# Reading the interface between a nanobody and a flavin reductase family protein

The target is a flavin reductase family protein from the Terrabacteria group, or possibly one domain of it: MIIHEPLDFWSCSGEILSRLHRGGVLCSVIDQLGRPNLITLGWGLIGPFYHGHPVLAIAVTPDRFSWHALEEVPEFTIAVPDDALAEAVAFCGKRSGRDVDKFKATKLTPVPGQQVRSFAVLECPINLECRTYTRVHPPHLLLTPEHRQKDLEHQHTIYFAEVLAAYRCRTG

The starting binder is a nanobody (VHH): QLQLVESGGGLVQAGGSLRLSCTASGSYDTMGWFRQGPGKEREFVAVIIVKSGSTYYVDSVKGRFTISRDNAKNTLYLQMNSLKSEDTAVYYCAAKQYGFKFKKYWGKGTRVTVSS

Structure prediction before any mutation:
Amino acid sequence: MIIHEPLDFWSCSGEILSRLHRGGVLCSVIDQLGRPNLITLGWGLIGPFYHGHPVLAIAVTPDRFSWHALEEVPEFTIAVPDDALAEAVAFCGKRSGRDVDKFKATKLTPVPGQQVRSFAVLECPINLECRTYTRVHPPHLLLTPEHRQKDLEHQHTIYFAEVLAAYRCRTG
Amino acid sequence: QLQLVESGGGLVQAGGSLRLSCTASGSYDTMGWFRQGPGKEREFVAVIIVKSGSTYYVDSVKGRFTISRDNAKNTLYLQMNSLKSEDTAVYYCAAKQYGFKFKKYWGKGTRVTVSS
């Protein structure tokens, strides 16, 4: 039996940011037919929104396989790894989920979410269930010289999401 | 335009088995089964990733149902064992292509009735 032990988001925010900075976090997505995937994100923002509600922003380019799932299903789970998962995190950042099942290949265990269709990751100490409330598609107004060279397929779609739940998964 | 044709539904007693089939005309990246019980919304049952062969199931059918695919016949199967009354539903085959435009396809459904 899997237990979802609640965590206070604000007590975990430092660790979430630390892992984004140090090798990245996993983003668990699911498409409208129930096909899951994992991708590694080394980019993100977290903070309060109106009334102190926790929100986060992630960015994914349209050439990534999981972009399609994020467009179809406005839900995803951020799974924050510890150091033991470094190889799995590296794998999910390098390989396309179109060609390989990321959960099977990394031997990470998908756990049903409480409020979203995307899976939590049993082995990750922190899981954040998210619902997208706004997305910003390219073309963007690119203000720096290095960014002005990016074509549309390499400009990120930015997904702003509410954090609906924060927890760790345990076997009971 | 593309066709997914389900078959194999029927009346079965609780504890029994049925095998559903879905014949596809075309190539797909993802195929799956959904069901809709009386007065309920359509729910996910199982999905197969065609290229890798990986499968995922809703918890209520795990261990009882098996999704599989015959590549040569372009046919998707759902083997349903240890059937329960709550499995009574219209079962739909679904498929998806990934490319320039995403296309999702549904069959017309096949009815499964599980009697006590």

Residues are numbered sequentially along each chain, with no antibody numbering scheme. All structures and substitution effects here are computational predictions, not measurements.

The site on the target includes a strand and loop segment from D31 to P36, which offers the hydrophobic side chain of L33 and the long side chain of R35. A helix contributes F65, H68 and E72, and a charged stretch contributes R98, D99 and D101. In the starting model, binder residues T30, F34, F44 and V47 gather around target L33, G34 and R35, while binder D29 and K51 form salt bridges with target R98 and D99, respectively.

Each variant makes one substitution in the parent, meaning the best design so far, and is compared with that parent.

## The acidic residues D31, E72 and D101

K96->H is predicted to destabilize the complex severely. In the parent, binder K96 forms salt bridges with target D31 and E72 and lies against target L33. Lysine suits such a spot because it combines a greasy stem with a charged tip. Histidine is shorter and mostly neutral, so it probably cannot do both jobs, although the variant has no reliable pose in which to check this.

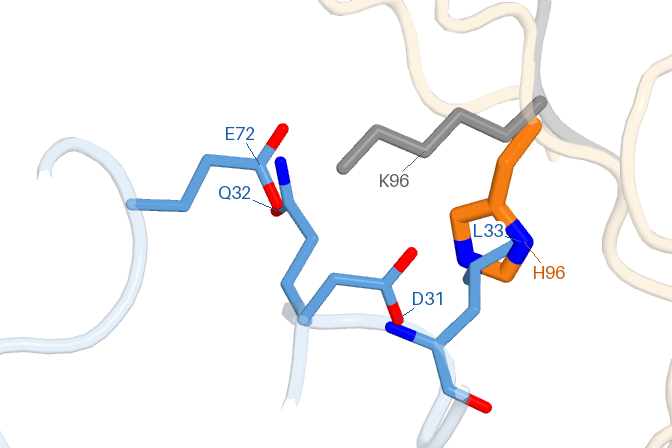
K96->H laid onto the parent's pose near target D31, Q32, L33 and E72, with the old side chain gray, the new one orange and target residues blue. Throughout, dashed lines are the polar contacts of just the one model drawn; the description keeps to bonds found in a majority of the models.

With Y56->N, predicted affinity falls steeply. Binder Y56 rests against target P36, D101 and F119 and hydrogen bonds to D101. The variant cannot be placed on the target with confidence. Asparagine can still form hydrogen bonds, so the likely loss is the reach and broad surface of the aromatic ring.

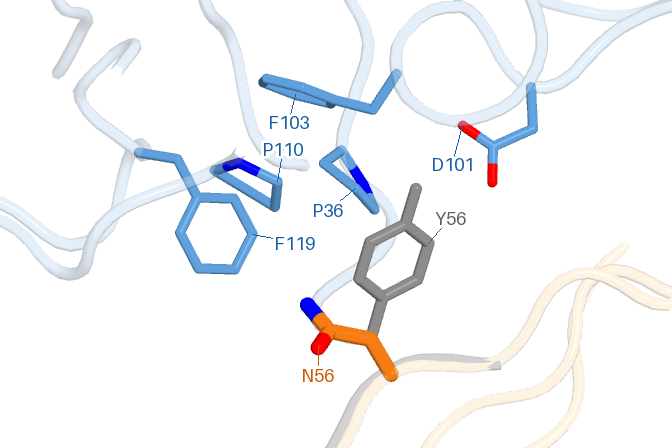
Y56->N superimposed on the parent's pose, with target P36, D101, F103, P110 and F119.

F102->I leaves the ranking about the same. Binder F102 touches target H68 and E72, whereas isoleucine reaches only H68. Elsewhere, binder K104 trades its packing on target Q32 for a salt bridge with E72, binder W106 meets target L33, and binder D29 loses its salt bridge with target R98. These gains and losses may cancel, and the parent keeps phenylalanine.

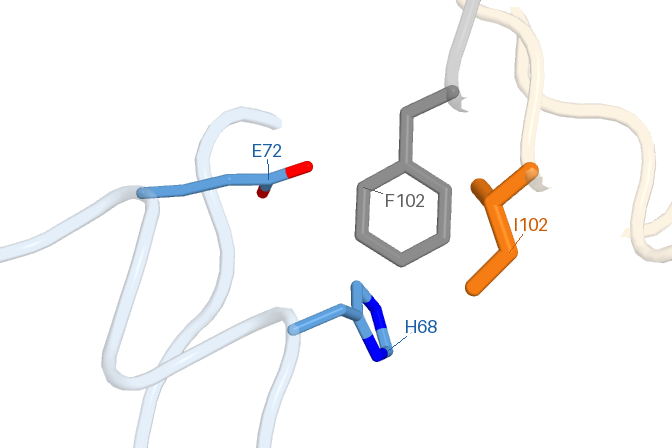
F102->I beside target H68 and E72.

S52->G makes no appreciable difference to the modelled interaction. Binder S52 only grazes target D101, and glycine makes no lasting contact, while neighbouring binder K51 adds packing against target D99. The serine side chain seems to contribute little in this parent, and the substitution is not kept.

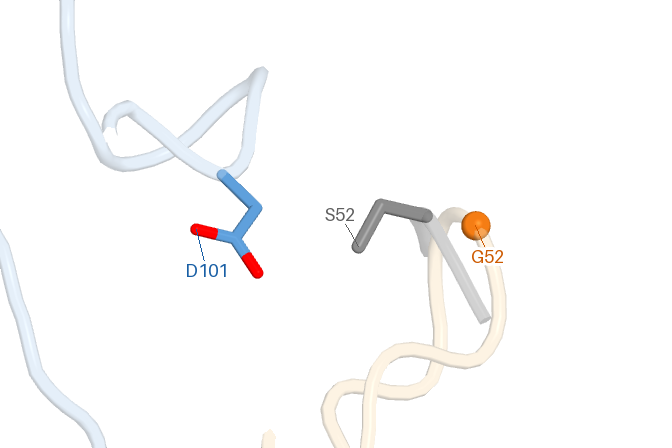
S52->G next to target D101.

## The segment around L33 and R35

I49->V ranks far worse than the parent. Binder I49 leans on target R35, and with valine no trustworthy pose emerges. Valine keeps the branched, hydrophobic character but is one carbon smaller. The position may therefore depend on exact reach, though the parent's contact alone hardly explains so large an effect.

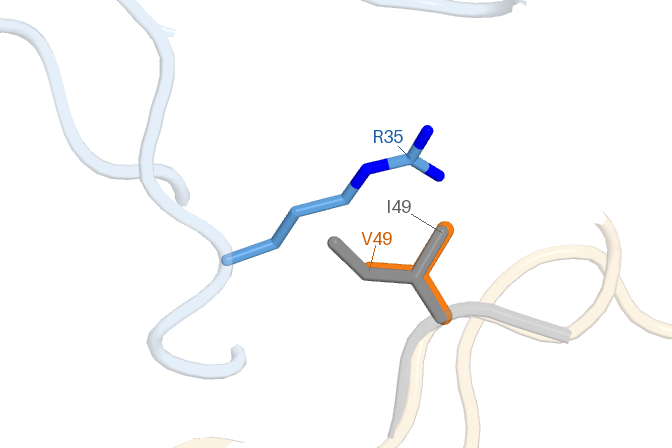
I49->V laid onto the parent's pose beside target R35.

K96->Y makes the modelled interaction much weaker. The binder's lysine pairs with target D31 and E72 and touches L33, whereas the tyrosine variant has no dependable placement. Tyrosine has ample surface to offer a leucine, but it is rigid, bulky and uncharged. Hydrophobic surface alone appears insufficient between these carboxylates.

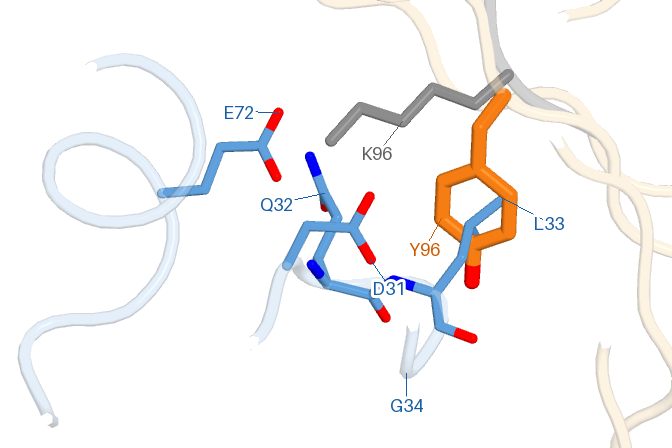
K96->Y overlaid on the parent's pose, among target D31, Q32, L33, G34 and E72.

K104->T raises predicted affinity sharply, and this variant becomes the parent. Binder K104 hydrogen bonds to target Q32 and lies against Q32 and L33. Threonine keeps the hydrogen bond with a much shorter side chain, and binder W106 now contacts target L33. One reading is that removing a long, flexible lysine lets the tryptophan settle against the leucine. Binder K96 also loses its salt bridge with target D31, which suggests that this particular pairing is dispensable.

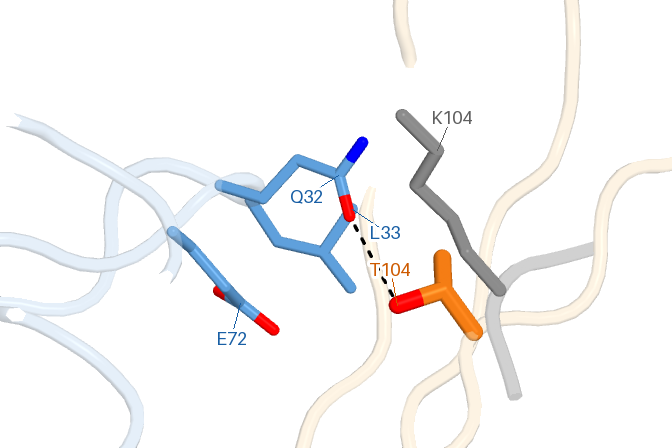
K104->T with target Q32, L33 and E72.

I49->W is predicted to destabilize the complex greatly. In the new parent, binder I49 sits against both target R35 and D101, while the tryptophan variant yields no credible pose. Its large ring system is probably too much for the space. Taken with the valine result, this suggests a narrow size preference that isoleucine meets.

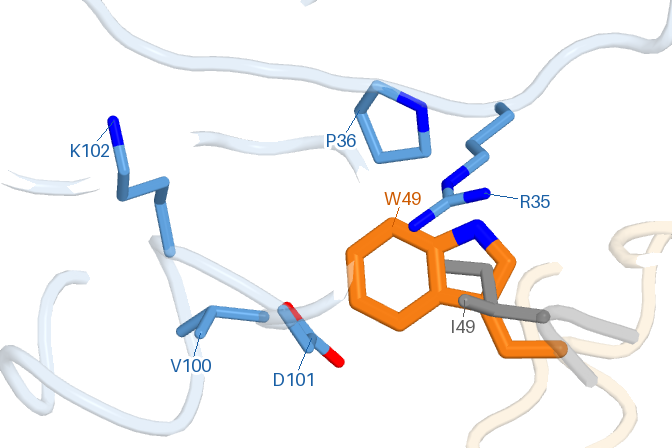
I49->W near target R35, P36, V100, D101 and K102.

After K96->Q, predicted affinity falls a long way. Binder K96 in this parent retains its contact with target L33 and its salt bridge with E72, but the variant's position on the target is uncertain. Glutamine is flexible and polar, so ring bulk cannot be the whole problem at this position. The feature it shares with histidine and tyrosine is the lack of a dependable positive charge.

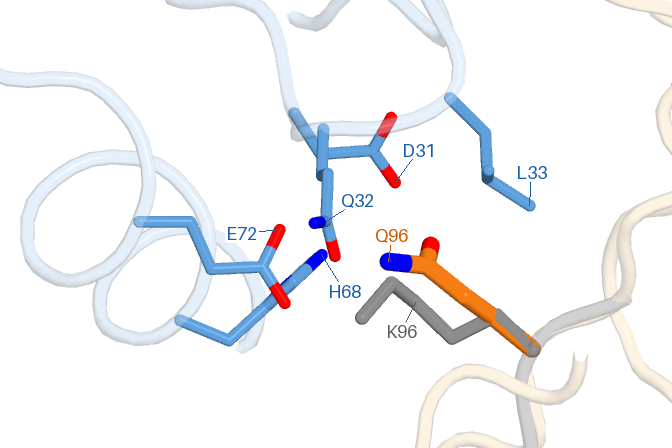
K96->Q placed on the parent's pose, with target D31, Q32, L33, H68 and E72.

## The F65 and H68 helix and the rim of the site

F102->I, now made alongside T104, strengthens the modelled interaction and is carried forward. Here binder F102 touches only target H68, whereas isoleucine contacts both F65 and H68. Binder K96 gains packing against target D31, and binder Y98 gains packing and a hydrogen bond with target R35.

The compact, branched side chain may fit the helix better and let the surrounding binder loop sit closer. The same substitution is neutral in the starting design, so its value depends on the residue at binder position 104. A neutral substitution can be worth retesting once a neighbour changes.

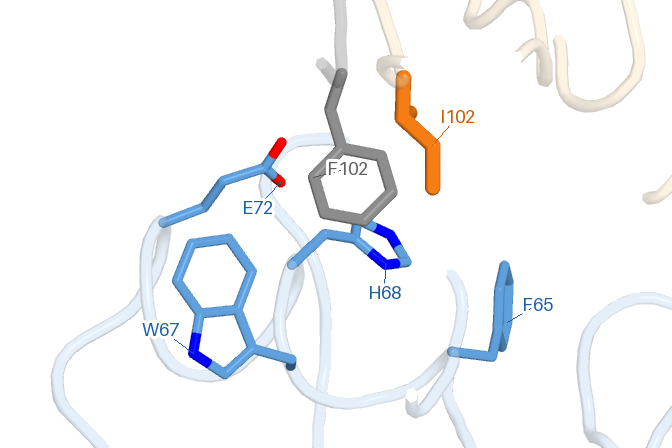
F102->I with target F65, W67, H68 and E72.

With F100->K, predicted affinity is essentially unchanged. Neither side chain holds a steady contact with the target, which probably explains why an aromatic residue can give way to a charged one. A backbone hydrogen bond appears between binder S52 and target K104 without moving the ranking, and the parent retains F100.

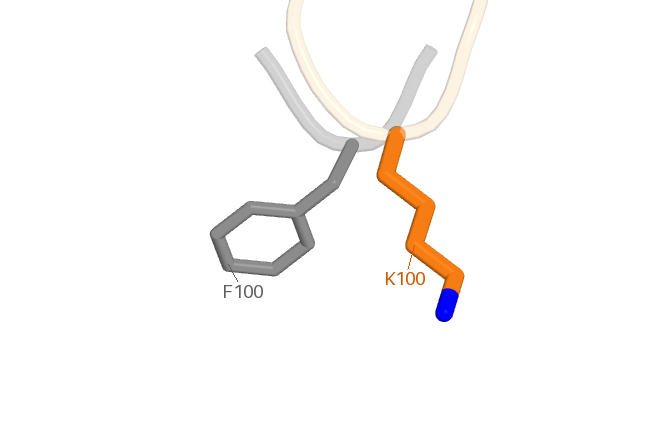
F100->K on the binder, with no target residue close enough to be drawn.

S54->R weakens the modelled interaction drastically. Binder S54 hydrogen bonds to target D101 and tucks against target D101 and K104. Arginine might look like a natural partner for an aspartate, yet the variant has no reliable pose. It is plausibly too long for a spot where a small hydroxyl already reaches, and its charge may be unwelcome beside the target's lysine.

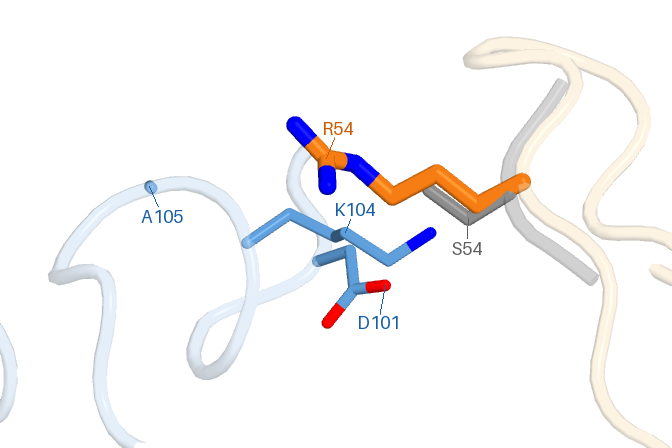
S54->R laid onto the parent's pose near target D101, K104 and A105.

Y28->T is predicted to stabilize the complex, and it joins the parent. Neither residue makes a persistent contact with the target. Elsewhere, binder V47 gains contact with target R35, while binder T30 loses its hydrogen bond to that arginine and binder Y98 stops packing against it. These shifts do not clearly explain the gain, which may come indirectly from the shape of the binder loop.

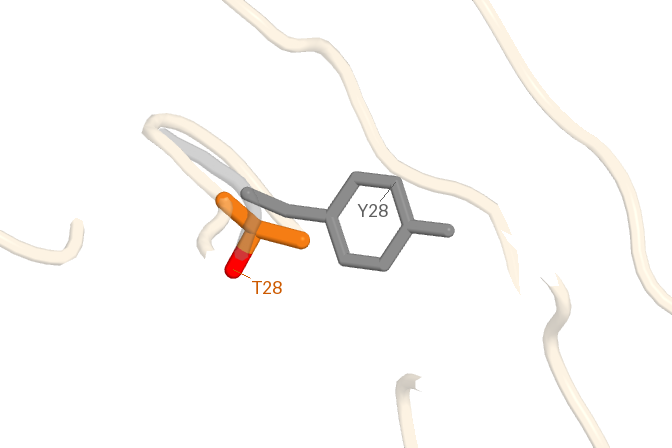
Y28->T on the binder, with no target residue near enough to show.

## The D101 loop and the surroundings of L33

S52->N ranks worse than the parent. Binder S52 in this parent makes a backbone hydrogen bond with target K104, whereas asparagine only brushes target V100 and D101. Packing against target R35 also passes from binder V47 back to Y98. Since glycine is tolerated here in the starting design, the cost may come from the larger side chain displacing the loop more than from the missing hydroxyl.

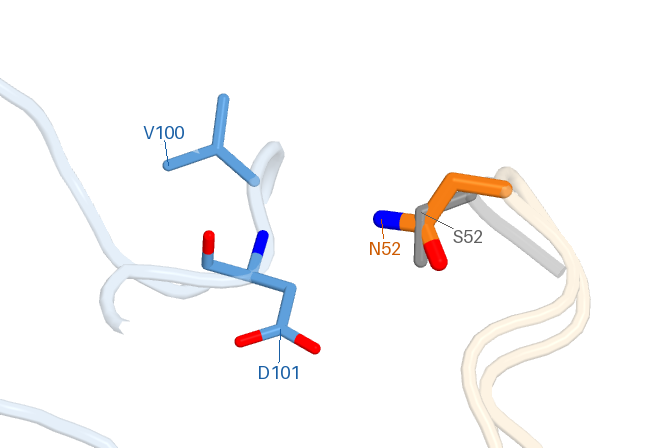
S52->N beside target V100 and D101.

V47->A brings a large fall in predicted affinity. Binder V47 lies across target L33, G34 and R35, and the alanine variant cannot be positioned with confidence. Because glycine has no side chain, a partner can approach the target's backbone closely at G34. Valine's branches probably fill that space in a way that a lone methyl group cannot.

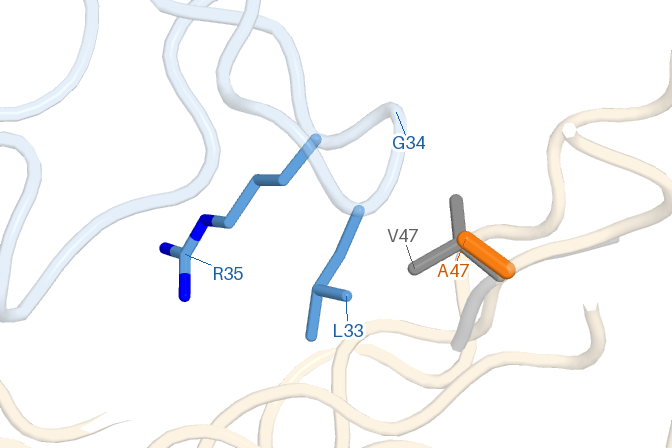
V47->A facing target L33, G34 and R35.

K96->E is predicted to destabilize the complex strongly. In this parent, binder K96 touches target D31 and L33, hydrogen bonds to Q32 and forms a salt bridge with E72. Glutamate keeps the L33 contact and finds a hydrogen bond to target H68, but it puts a negative charge close to D31 and E72.

Nearby, binder Y98 loses its backbone hydrogen bond with target R98 and binder T104 loses its packing on target Q32, although binder I102 gains contact with R98. Charge repulsion is the likeliest cause. All the replacements at position 96 are consistent with a need for a positive charge on a long, slender side chain.

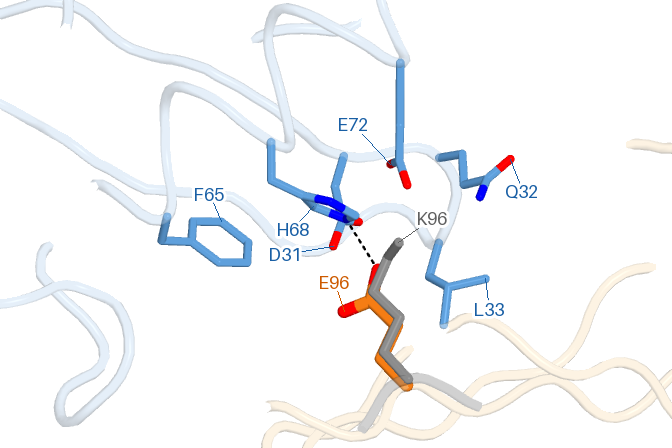
K96->E among target D31, Q32, L33, F65, H68 and E72.

With S54->H, the modelled interaction gets far weaker. The binder's serine sits against target D101 and hydrogen bonds to it, whereas histidine scarcely meets target D101 or K104. Binder Y56 also loses its packing on D101, and binder K96 its hydrogen bond to target Q32. As with arginine, a larger residue seems unable to reproduce serine's close approach, and the disturbance spreads to other contacts.

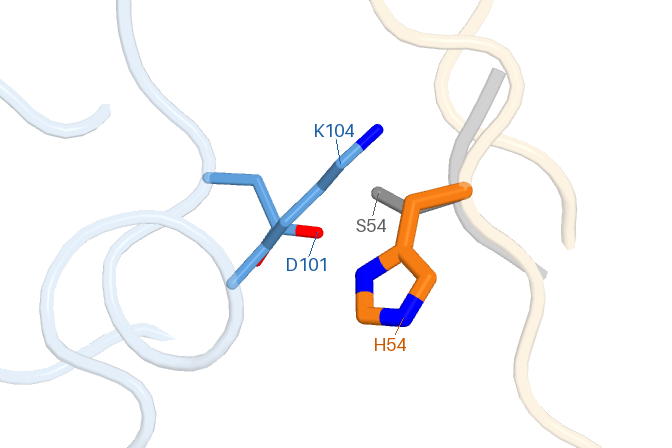
S54->H near target D101 and K104.

## The interface as a whole

The best design carries Y28->T + F102->I + K104->T and ranks far better than the start, with a confidently predicted interface.

Its sequence is: QLQLVESGGGLVQAGGSLRLSCTASGSTDTMGWFRQGPGKEREFVAVIIVKSGSTYYVDSVKGRFTISRDNAKNTLYLQMNSLKSEDTAVYYCAAKQYGFKIKTYWGKGTRVTVSS

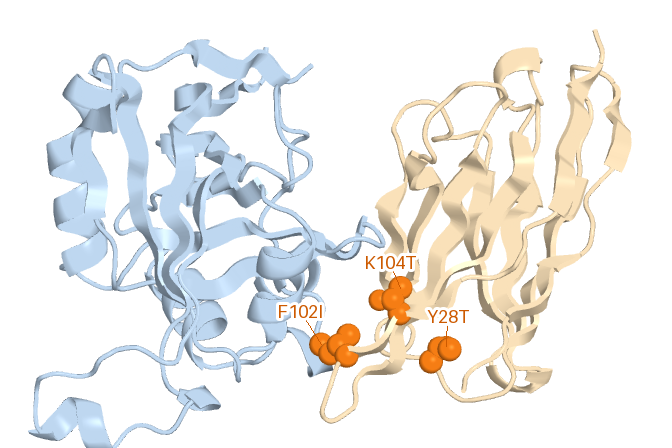
The whole final complex, with the target pale blue, the binder pale orange and the side chains that differ from the start as orange spheres.

The predictions favor a binder that surrounds target L33 with nonpolar surface. Binder T30, F34, F44, V47, A94, K96 and W106 all contact that leucine, although only positions 47 and 96 among them are varied here. Position 47 prefers the bulk of valine to alanine. Position 96 favors lysine, whose charge pairs with target E72, over every neutral or acidic replacement tried.

Around target R35, P36 and D101, the predictions favor closely matched sizes: isoleucine at binder position 49, a small hydrogen-bonding serine at 54 and an aromatic tyrosine at 56. Binder position 52 does best when it stays small. Toward target Q32, a short polar threonine is preferred at binder position 104, and with it in place, isoleucine at 102 suits target F65 and H68. Away from direct contact, binder position 100 tolerates lysine, and position 28 favors threonine over tyrosine for reasons the contacts leave open.

The changes to avoid, on these predictions, are removing or reversing the charge at binder position 96, trimming the side chains at 47, 49 or 56, and adding bulk at 49, 52 or 54.